# Minibinder variants against a TauD/TfdA-like protein

An isoleucine on a target loop lies against several binder side chains at once, in a site made of loops and nearby helices. The target is a TauD/TfdA-like domain-containing protein from Alphaproteobacteria, and its partner is a 65-residue minibinder.

Target sequence: MSITISPYPKALGAEITGVRLSSSCDDELIAAIKSALHEHLVLVFRDQSLEPGEQVAFSERFGKLVVRVSGEFLHPEYPPILILSNRIIDGKAEGATDAYAGSHWHSDLTYAQKPSFGSMLHAIEVAKEGGDTAWANMYAAFAALPEDTKMRIGNLKAIHIRDRRKNPRAGISDTFDRDVNEYYDIKVPDSLHPMVRTHPITGQKSLYVSPRFTVAIDGIDNIEGQRLLDELFEHQKKPEFIYQHKWEVGDLVFWDNSATIHLACGGLKPYDIRKLHRTSIAGSIPY

Starting binder: MDIDISKMDDPEYSKKFIREVNVSDLTDEQLFLGANGLGYLVLKGKIDELSDEEFDKFAPLILRR

The two are predicted to dock like this:
Amino acid sequence: MSITISPYPKALGAEITGVRLSSSCDDELIAAIKSALHEHLVLVFRDQSLEPGEQVAFSERFGKLVVRVSGEFLHPEYPPILILSNRIIDGKAEGATDAYAGSHWHSDLTYAQKPSFGSMLHAIEVAKEGGDTAWANMYAAFAALPEDTKMRIGNLKAIHIRDRRKNPRAGISDTFDRDVNEYYDIKVPDSLHPMVRTHPITGQKSLYVSPRFTVAIDGIDNIEGQRLLDELFEHQKKPEFIYQHKWEVGDLVFWDNSATIHLACGGLKPYDIRKLHRTSIAGSIPY
Amino acid sequence: MDIDISKMDDPEYSKKFIREVNVSDLTDEQLFLGANGLGYLVLKGKIDELSDEEFDKFAPLILRR
Repeated sequence: MSITISPYPKALGAEITGVRLSSSCDDELIAAIKSALHEHLVLVFRDQSLEPGEQVAFSERFGKLVVRVSGEFLHPEYPPILILSNRIIDGKAEGATDAYAGSHWHSDLTYAQKPSFGSMLHAIEVAKEGGDTAWANMYAAFAALPEDTKMRIGNLKAIHIRDRRKNPRAGISDTFDRDVNEYYDIKVPDSLHPMVRTHPITGQKSLYVSPRFTVAIDGIDNIEGQRLLDELFEHQKKPEFIYQHKWEVGDLVFWDNSATIHLACGGLKPYDIRKLHRTSIAGSIPY
Repeated sequence: MDIDISKMDDPEYSKKFIREVNVSDLTDEQLFLGANGLGYLVLKGKIDELSDEEFDKFAPLILRR
């Protein structure tokens, strides 16, 4: 079975057709998908009816899966699945949600020593309007920086912290965010990562900061560092770097977490249900 | 309590629902509407119009973790 790769007329993203994803996809297909991922960074597979166990098995073809440290909102039969849902069942939230909190551009798990390599989202229930996800190409963002900025940040590292309330850019909506360590009596460490990341497979350079988790630049004056971060964050969200995805039931989206940042765009009405299943693939220490 | 789902995207209606309900009496659907109504008020920048007690009715269902 051959796949068709249809790149979007955007800085990243491609639709993949001619395949029904399953646990039994052959090695040649898996290799083609890996190659497409490295080139296009975000892969969209429409109308996929993967059962939870099949999503896990398919995701495992790309690496070891991450299980959320808190243990909250895991699929009851398949713990590598994080349930994203605004639904209430038996008086309890069914899954994780950003329904009230402002979303911020981020790359997943950059507060960890080994951020995830990539993730898959499978759309189970979608709203008619709103709930889009946007990705931005951090290879393109890095390449478009002024040369003096590239040289300035090329040897710098930034500090990444999970707790949004400790971020100097926290707003009023972030006061309802929660420190996982404090809430669950566990410890989620902070991490120091290069501001310019080399992709472990392709060798390409990406801009490796994000408003969600990056709080400071190590080793420079903090006032200067915050001004530089503000400049970089404004640069990262320029429309020319962005693909925005409107979800449909059965969409499976696979993205490279190391070379992109993404945003939950919001815009759901209070009565709209949104549910997705997420699997995340373990990554490596950024360099 | 009678609820018009189509009006839950009106901040004034959502605030009224949150103020008037007894959370212990609600069905899952009503809890969903209250929780997501509260989240909608946060997004609209209208949370300061609720008392702490009103906010706390649904906050546990929407707090980020």

All structures and outcomes here come from computation, and none from an assay. Each mutant is compared with the parent sequence, the best design up to that point. Residues belong to the binder unless marked as the target's.

## Phenylalanine in place of Asp28

Predicted binding is diminished by this substitution. Asp28, in helix 2, hydrogen-bonds to the backbone of target Asp90 and Gly91, which a phenyl ring cannot do. Those bonds may anchor the helix, though the mutant cannot be placed reliably.

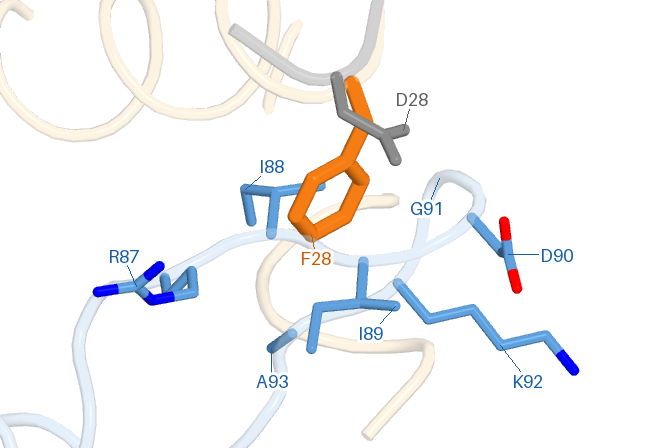
Phenylalanine (orange) in place of Asp28 (gray), overlaid on the parent pose beside target Arg87 to Ala93 (blue). In every panel, a dashed line is a polar contact in that particular model; the description keeps to bonds found in a majority of the models.

## Leucine in place of Ile47

With leucine here, computed binding is flat. Ile47, in a loop, has no consistent partner, and leucine only grazes target Ile172, probably too little to matter. The parent sequence stays.

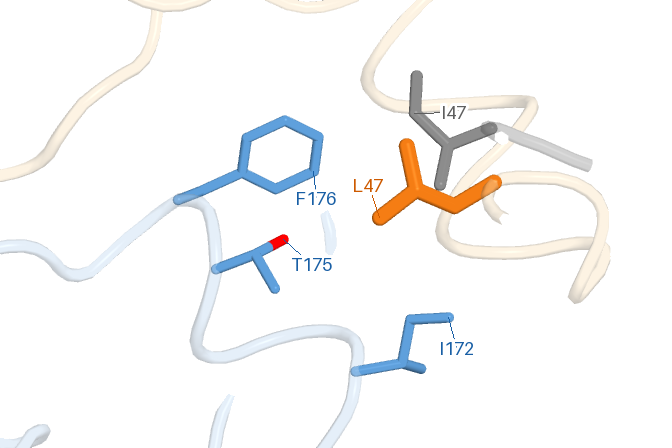
Leucine in place of Ile47, with target Ile172, Thr175 and Phe176.

## Valine in place of Phe32, glutamate in place of Gly39

This mutant is predicted to bind as before and is not kept. Phe32 lies against target Asn86, Arg87, Ile88, Tyr271 and Ile273, whereas valine reaches only target Ile88. Further along helix 2, Glu39 settles on target Ala99, and the pose shifts. Either the ring contributes little or the changes offset each other.

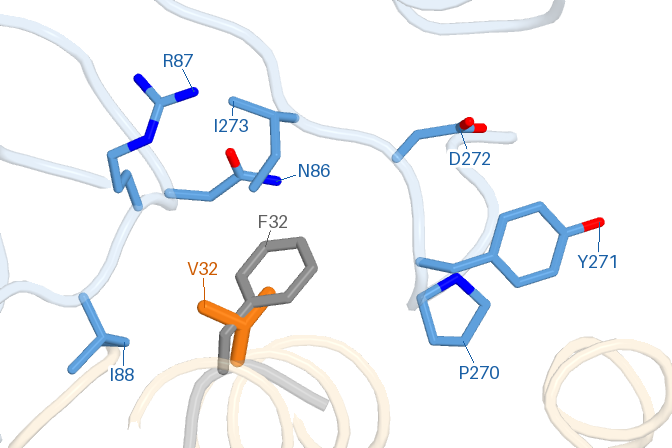
Valine in place of Phe32, with target Asn86 to Ile88 and Pro270 to Ile273.

## Alanine in place of Met8, tyrosine in place of Arg65

Together, these loop substitutions give a lower modelled affinity. Met8 rests on target Pro270, while Arg65 forms a salt bridge with target Glu72 and a hydrogen bond with target Tyr183. Lost bulk or lost charge could be responsible, but the mutant yields no trustworthy pose.

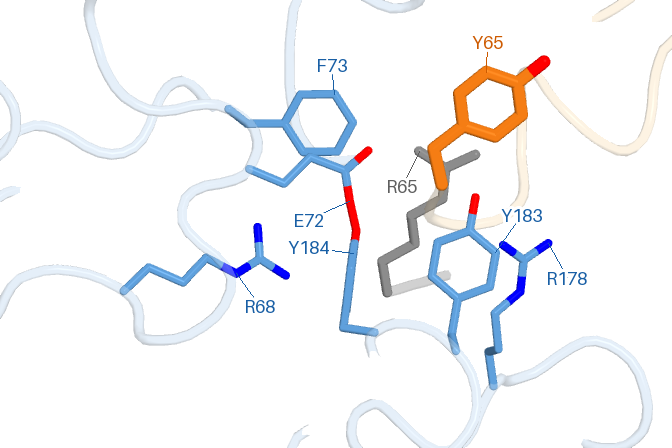
Tyrosine in place of Arg65, overlaid on the parent pose near target Arg68, Glu72 and Tyr183.

## Serine in place of Phe32

This substitution greatly boosts predicted affinity. Serine gives up most of the ring's contacts, but still touches target Ile88 and adds a hydrogen bond to its backbone. Elsewhere, Arg64 gains a backbone bond with target Phe176 and a salt bridge with target Asp177. Valine, in its double mutant, brings no such gain, so the hydroxyl probably matters beyond the smaller size. This mutant becomes the parent sequence.

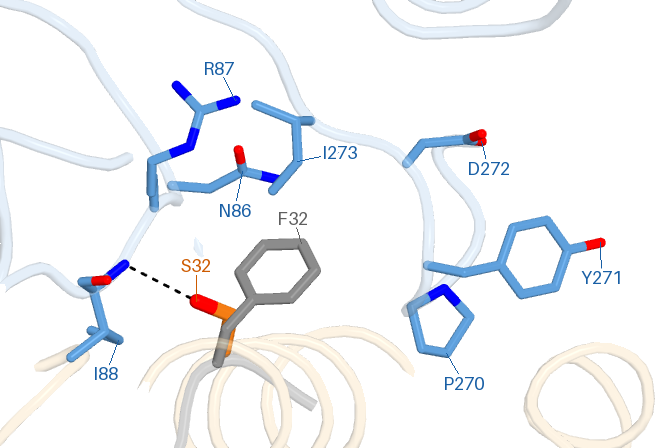
Serine in place of Phe32, with target Asn86, Ile88 and Tyr271.

## Valine in place of Ile5, tryptophan in place of Phe55

Modelled binding is diminished by this pair. Valine preserves the loop contact with target Tyr271. In helix 3, Phe55 meets target Phe176, but the larger tryptophan only brushes target Thr175, and Arg65 leaves target Tyr184. Lost aromatic packing is a plausible cause, although neither substitution is tested alone.

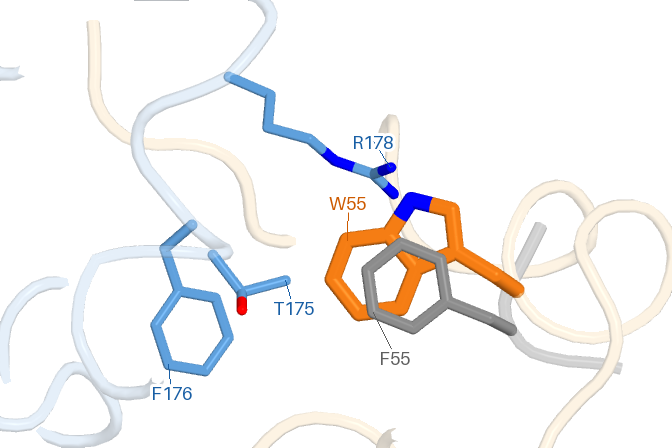
Tryptophan in place of Phe55, with target Thr175, Phe176 and Arg178.

## Asparagine in place of Val42

The prediction for Asn42 is level binding, so the parent sequence stands. This helix 2 position exchanges packing against target Ala101 and Phe176 for a hydrogen bond to the backbone of target Ala101. Leu43 gains target Gly266, while the C-terminal tail loses salt bridges to target Glu72 and Asp177 and its backbone bond to target Phe176.

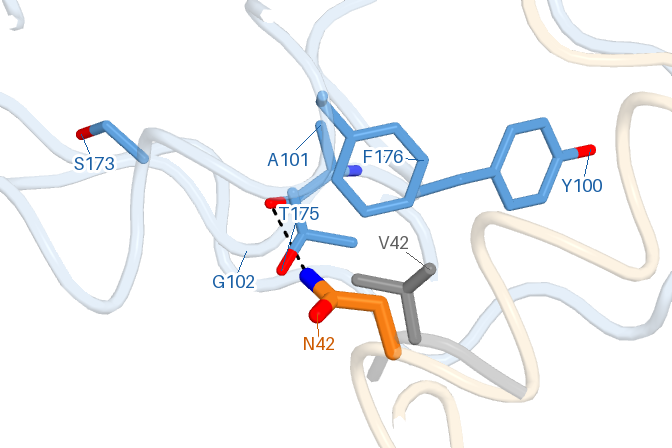
Asparagine in place of Val42, with target Tyr100, Ala101 and Phe176.

## Methionine in place of Leu33, phenylalanine in place of Arg64

The binder is now expected to bind far less readily. Like leucine, Met33 touches target Tyr271. Phe64 moves onto target Arg178, giving up arginine's salt bridges with target Asp174 and Asp177, and neighbouring residues rearrange. The cost could come from the altered tail or from a more flexible side chain on helix 2.

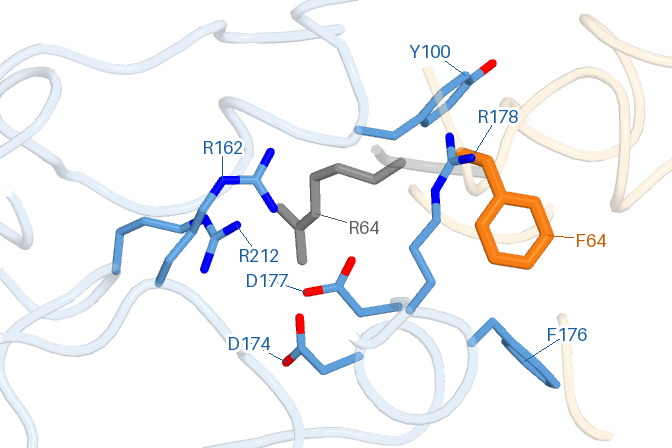
Phenylalanine in place of Arg64, with target Asp174, Asp177 and Arg178.

## Tyrosine in place of Ile62, phenylalanine in place of Arg64

Introduced together, these leave computed affinity about the same and are not carried forward. Phe64 again trades salt bridges for contact with target Arg178. In helix 3, Ile62 contacts target Phe176, whereas tyrosine lies on target Ala99 and Tyr100. Either Tyr62 compensates for Phe64, or Met33 explains much of the previous loss.

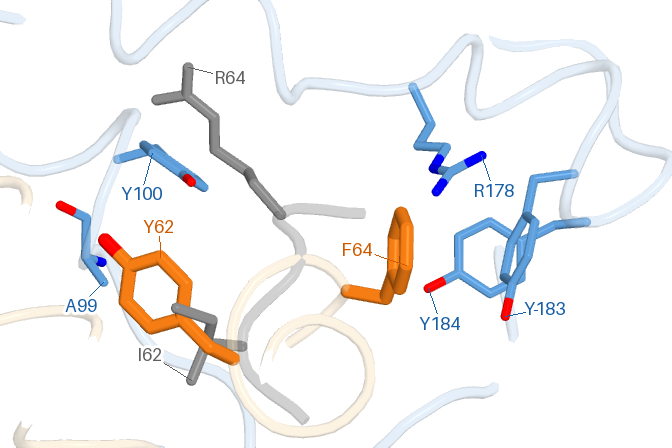
Tyrosine in place of Ile62 and phenylalanine in place of Arg64, with the parent overlaid on the new pose near target Ala99, Tyr100 and Arg178.

## Serine in place of Asp9

This substitution severely compromises predicted affinity. Asp9, in a loop, touches target Lys269 and Tyr271, and serine retains only the lysine. The tail also loses three interactions, but the Asn42 mutant loses the same ones without penalty. That points to position 9 itself, perhaps its reach to the tyrosine or its negative charge beside the lysine.

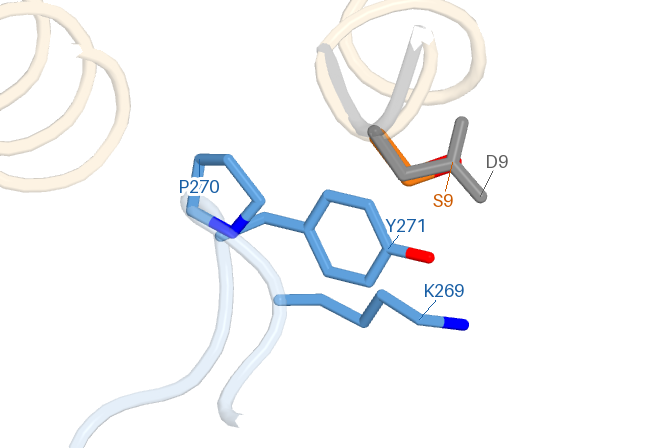
Serine in place of Asp9, with target Lys269, Pro270 and Tyr271.

## Serine in place of Asp28, glutamine in place of Asn36

Computed binding is sharply diminished by this pair, and no dependable pose emerges. Both original residues hydrogen-bond to backbone: Asp28 at target Asp90 and Gly91, Asn36 at target Asn86 and Pro270. The replacements are polar too, but serine is shorter and glutamine longer, so either may miss the required geometry.

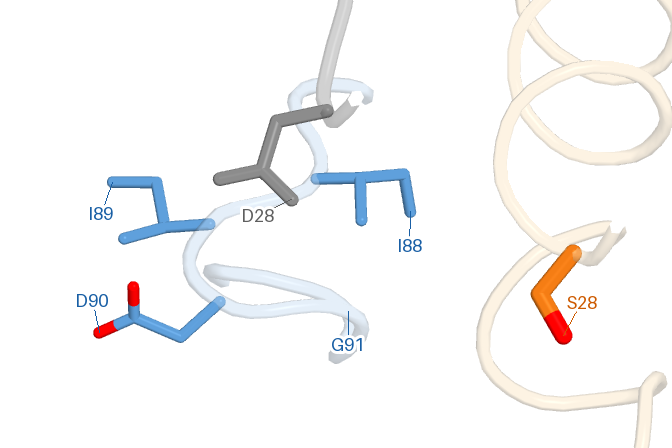
Serine in place of Asp28, overlaid on the parent pose beside target Ile88 to Gly91.

## Proline in place of Ile5, glutamate in place of Leu43

For this pair, predicted binding is up. Proline only skims target Tyr271, where isoleucine packs. In helix 2, Leu43 lies on target Tyr100 and Ala101, whereas glutamate meets target Gly266 and hydrogen-bonds to the backbone of target Gly267. The new bond may help, as may a stiffer loop at proline. Both substitutions enter the parent sequence.

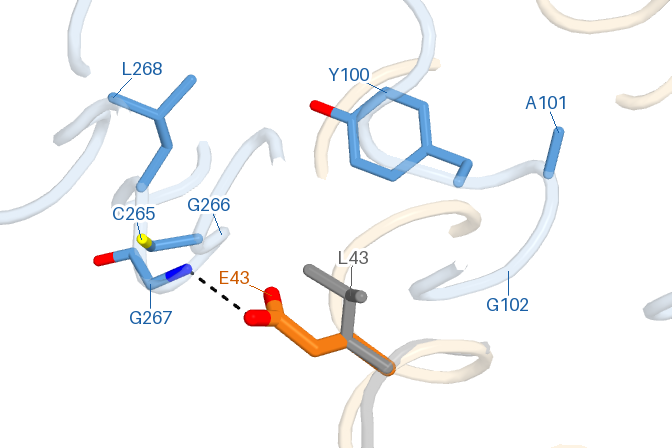
Glutamate in place of Leu43, with target Tyr100, Ala101, Gly266 and Gly267.

## Methionine in place of Asp28, tryptophan in place of Leu33

This mutant is modelled to bind much less readily, and its placement is uncertain. Methionine cannot reproduce the hydrogen bonds of Asp28, and tryptophan may crowd the spot where Leu33 meets target Tyr271. Their effects cannot be separated.

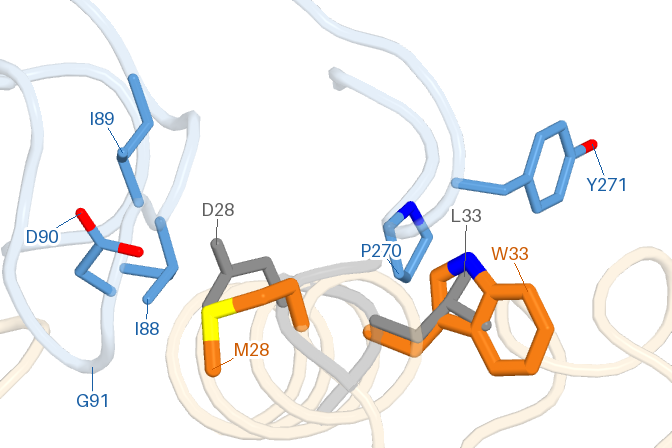
Methionine in place of Asp28 and tryptophan in place of Leu33, overlaid on the parent pose near target Asp90, Gly91 and Tyr271.

## Asparagine in place of Val42, alongside Pro5 and Glu43

Introduced into the newer parent sequence, Asn42 again conserves predicted affinity. A glancing contact with target Tyr100 becomes one with target Ser173, suggesting a peripheral position. Valine stays.

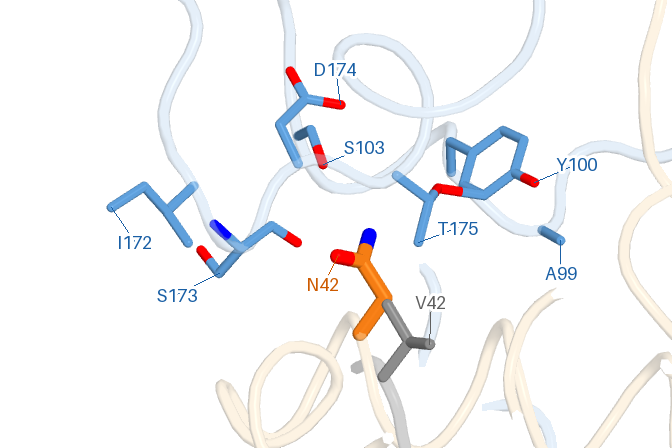
Asparagine in place of Val42, with target Tyr100 and Ser173.

## Threonine in place of Ser32, isoleucine in place of Gly39

These substitutions boost modelled affinity. Threonine preserves serine's packing and hydrogen bond at target Ile88. Where glycine only grazes target Tyr100, isoleucine also brushes target Thr97, Ala99 and Phe176. Leu38 gains target Phe176 and Tyr40 gains target Lys269, so helix 2 may sit more snugly, though neither substitution can be credited alone. Both join the parent sequence.

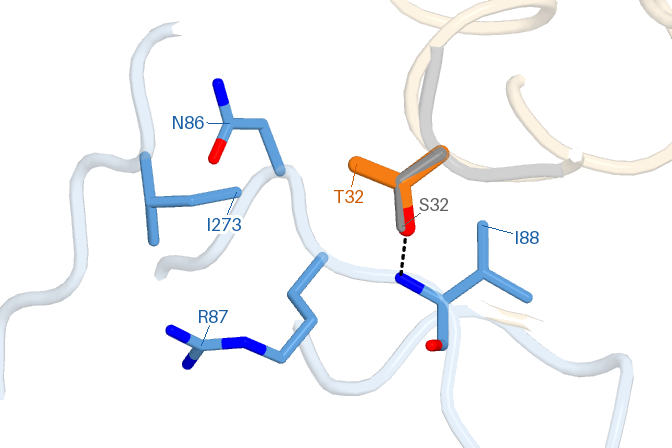
Threonine in place of Ser32, with target Asn86 to Ile88 and Ile273.

## Methionine in place of Leu63, glutamate in place of Arg64

Computed binding is flat for this pair, which is not kept. Position 63 moves from target Phe176 and Arg178 to target Phe73, Ala93 and Tyr183. Glu64 remains on target Tyr100 and adds a salt bridge with target Arg212. The tail seems to have several comparable arrangements.

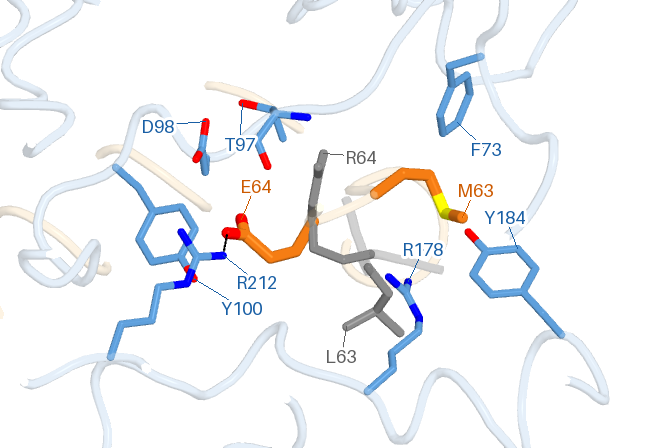
Methionine in place of Leu63 and glutamate in place of Arg64, with target Phe73, Tyr100 and Arg212.

## Isoleucine in place of Leu31, threonine in place of Glu43

The binder is now predicted to bind less readily. Ile31 keeps leucine's contact with target Ile88. The shorter Thr43 loses the bond to target Gly267, and Tyr40 leaves target Lys269. This fits a need for glutamate's reach, although the β-branched Ile31 might also disturb the helix.

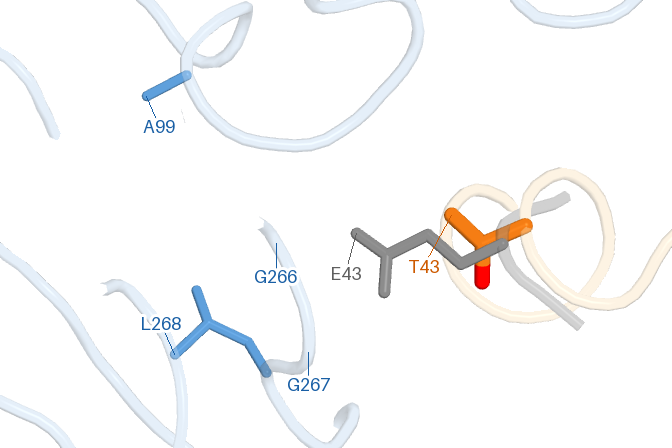
Threonine in place of Glu43, with target Ala99 and Gly266 to Leu268.

## The best design and what the target favors

The best design carries Pro5, Thr32, Ile39 and Glu43, and its predicted binding is far better than that of the start.

Final sequence: MDIDPSKMDDPEYSKKFIREVNVSDLTDEQLTLGANGLIYLVEKGKIDELSDEEFDKFAPLILRR

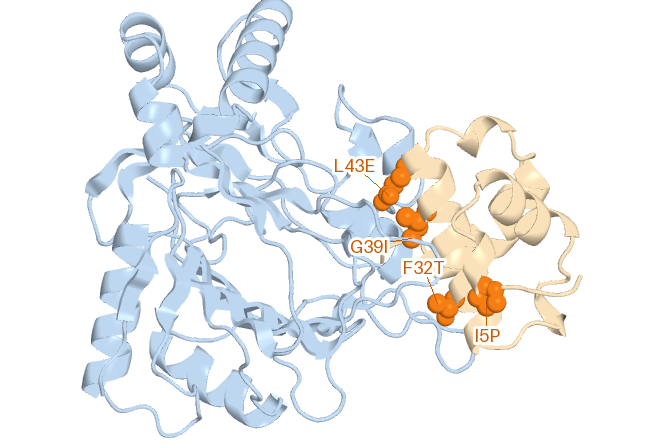
The final complex, with the target pale blue, the binder pale orange and side chains that differ from the start as orange spheres.

The predictions favor a helix 2 whose polar side chains bond to the backbone of target loops: Asp28 to target Asp90 and Gly91, serine or threonine at 32 to target Ile88, Asn36 to target Asn86 and Pro270, and Glu43 to target Gly267. They also favor Asp9 beside target Lys269 and Tyr271. Single substitutions support positions 9, 28 and 32, while the case for 36 and 43 rests on pairs.

Hydrophobic packing surrounds these bonds in the model, with Leu31 and Leu61 on target Ile88, Leu33 on target Tyr271, and Leu38, Phe55 and Ile62 on target Phe176. Positions 42 and 47 tolerate the changes tried, and the tail accepts some but not others.

The predictions argue against replacing Asp28, putting serine at 9 or leaving a bulky ring at 32. More tentatively, they disfavor changing Leu33, lengthening Asn36, shortening Glu43 or enlarging Phe55.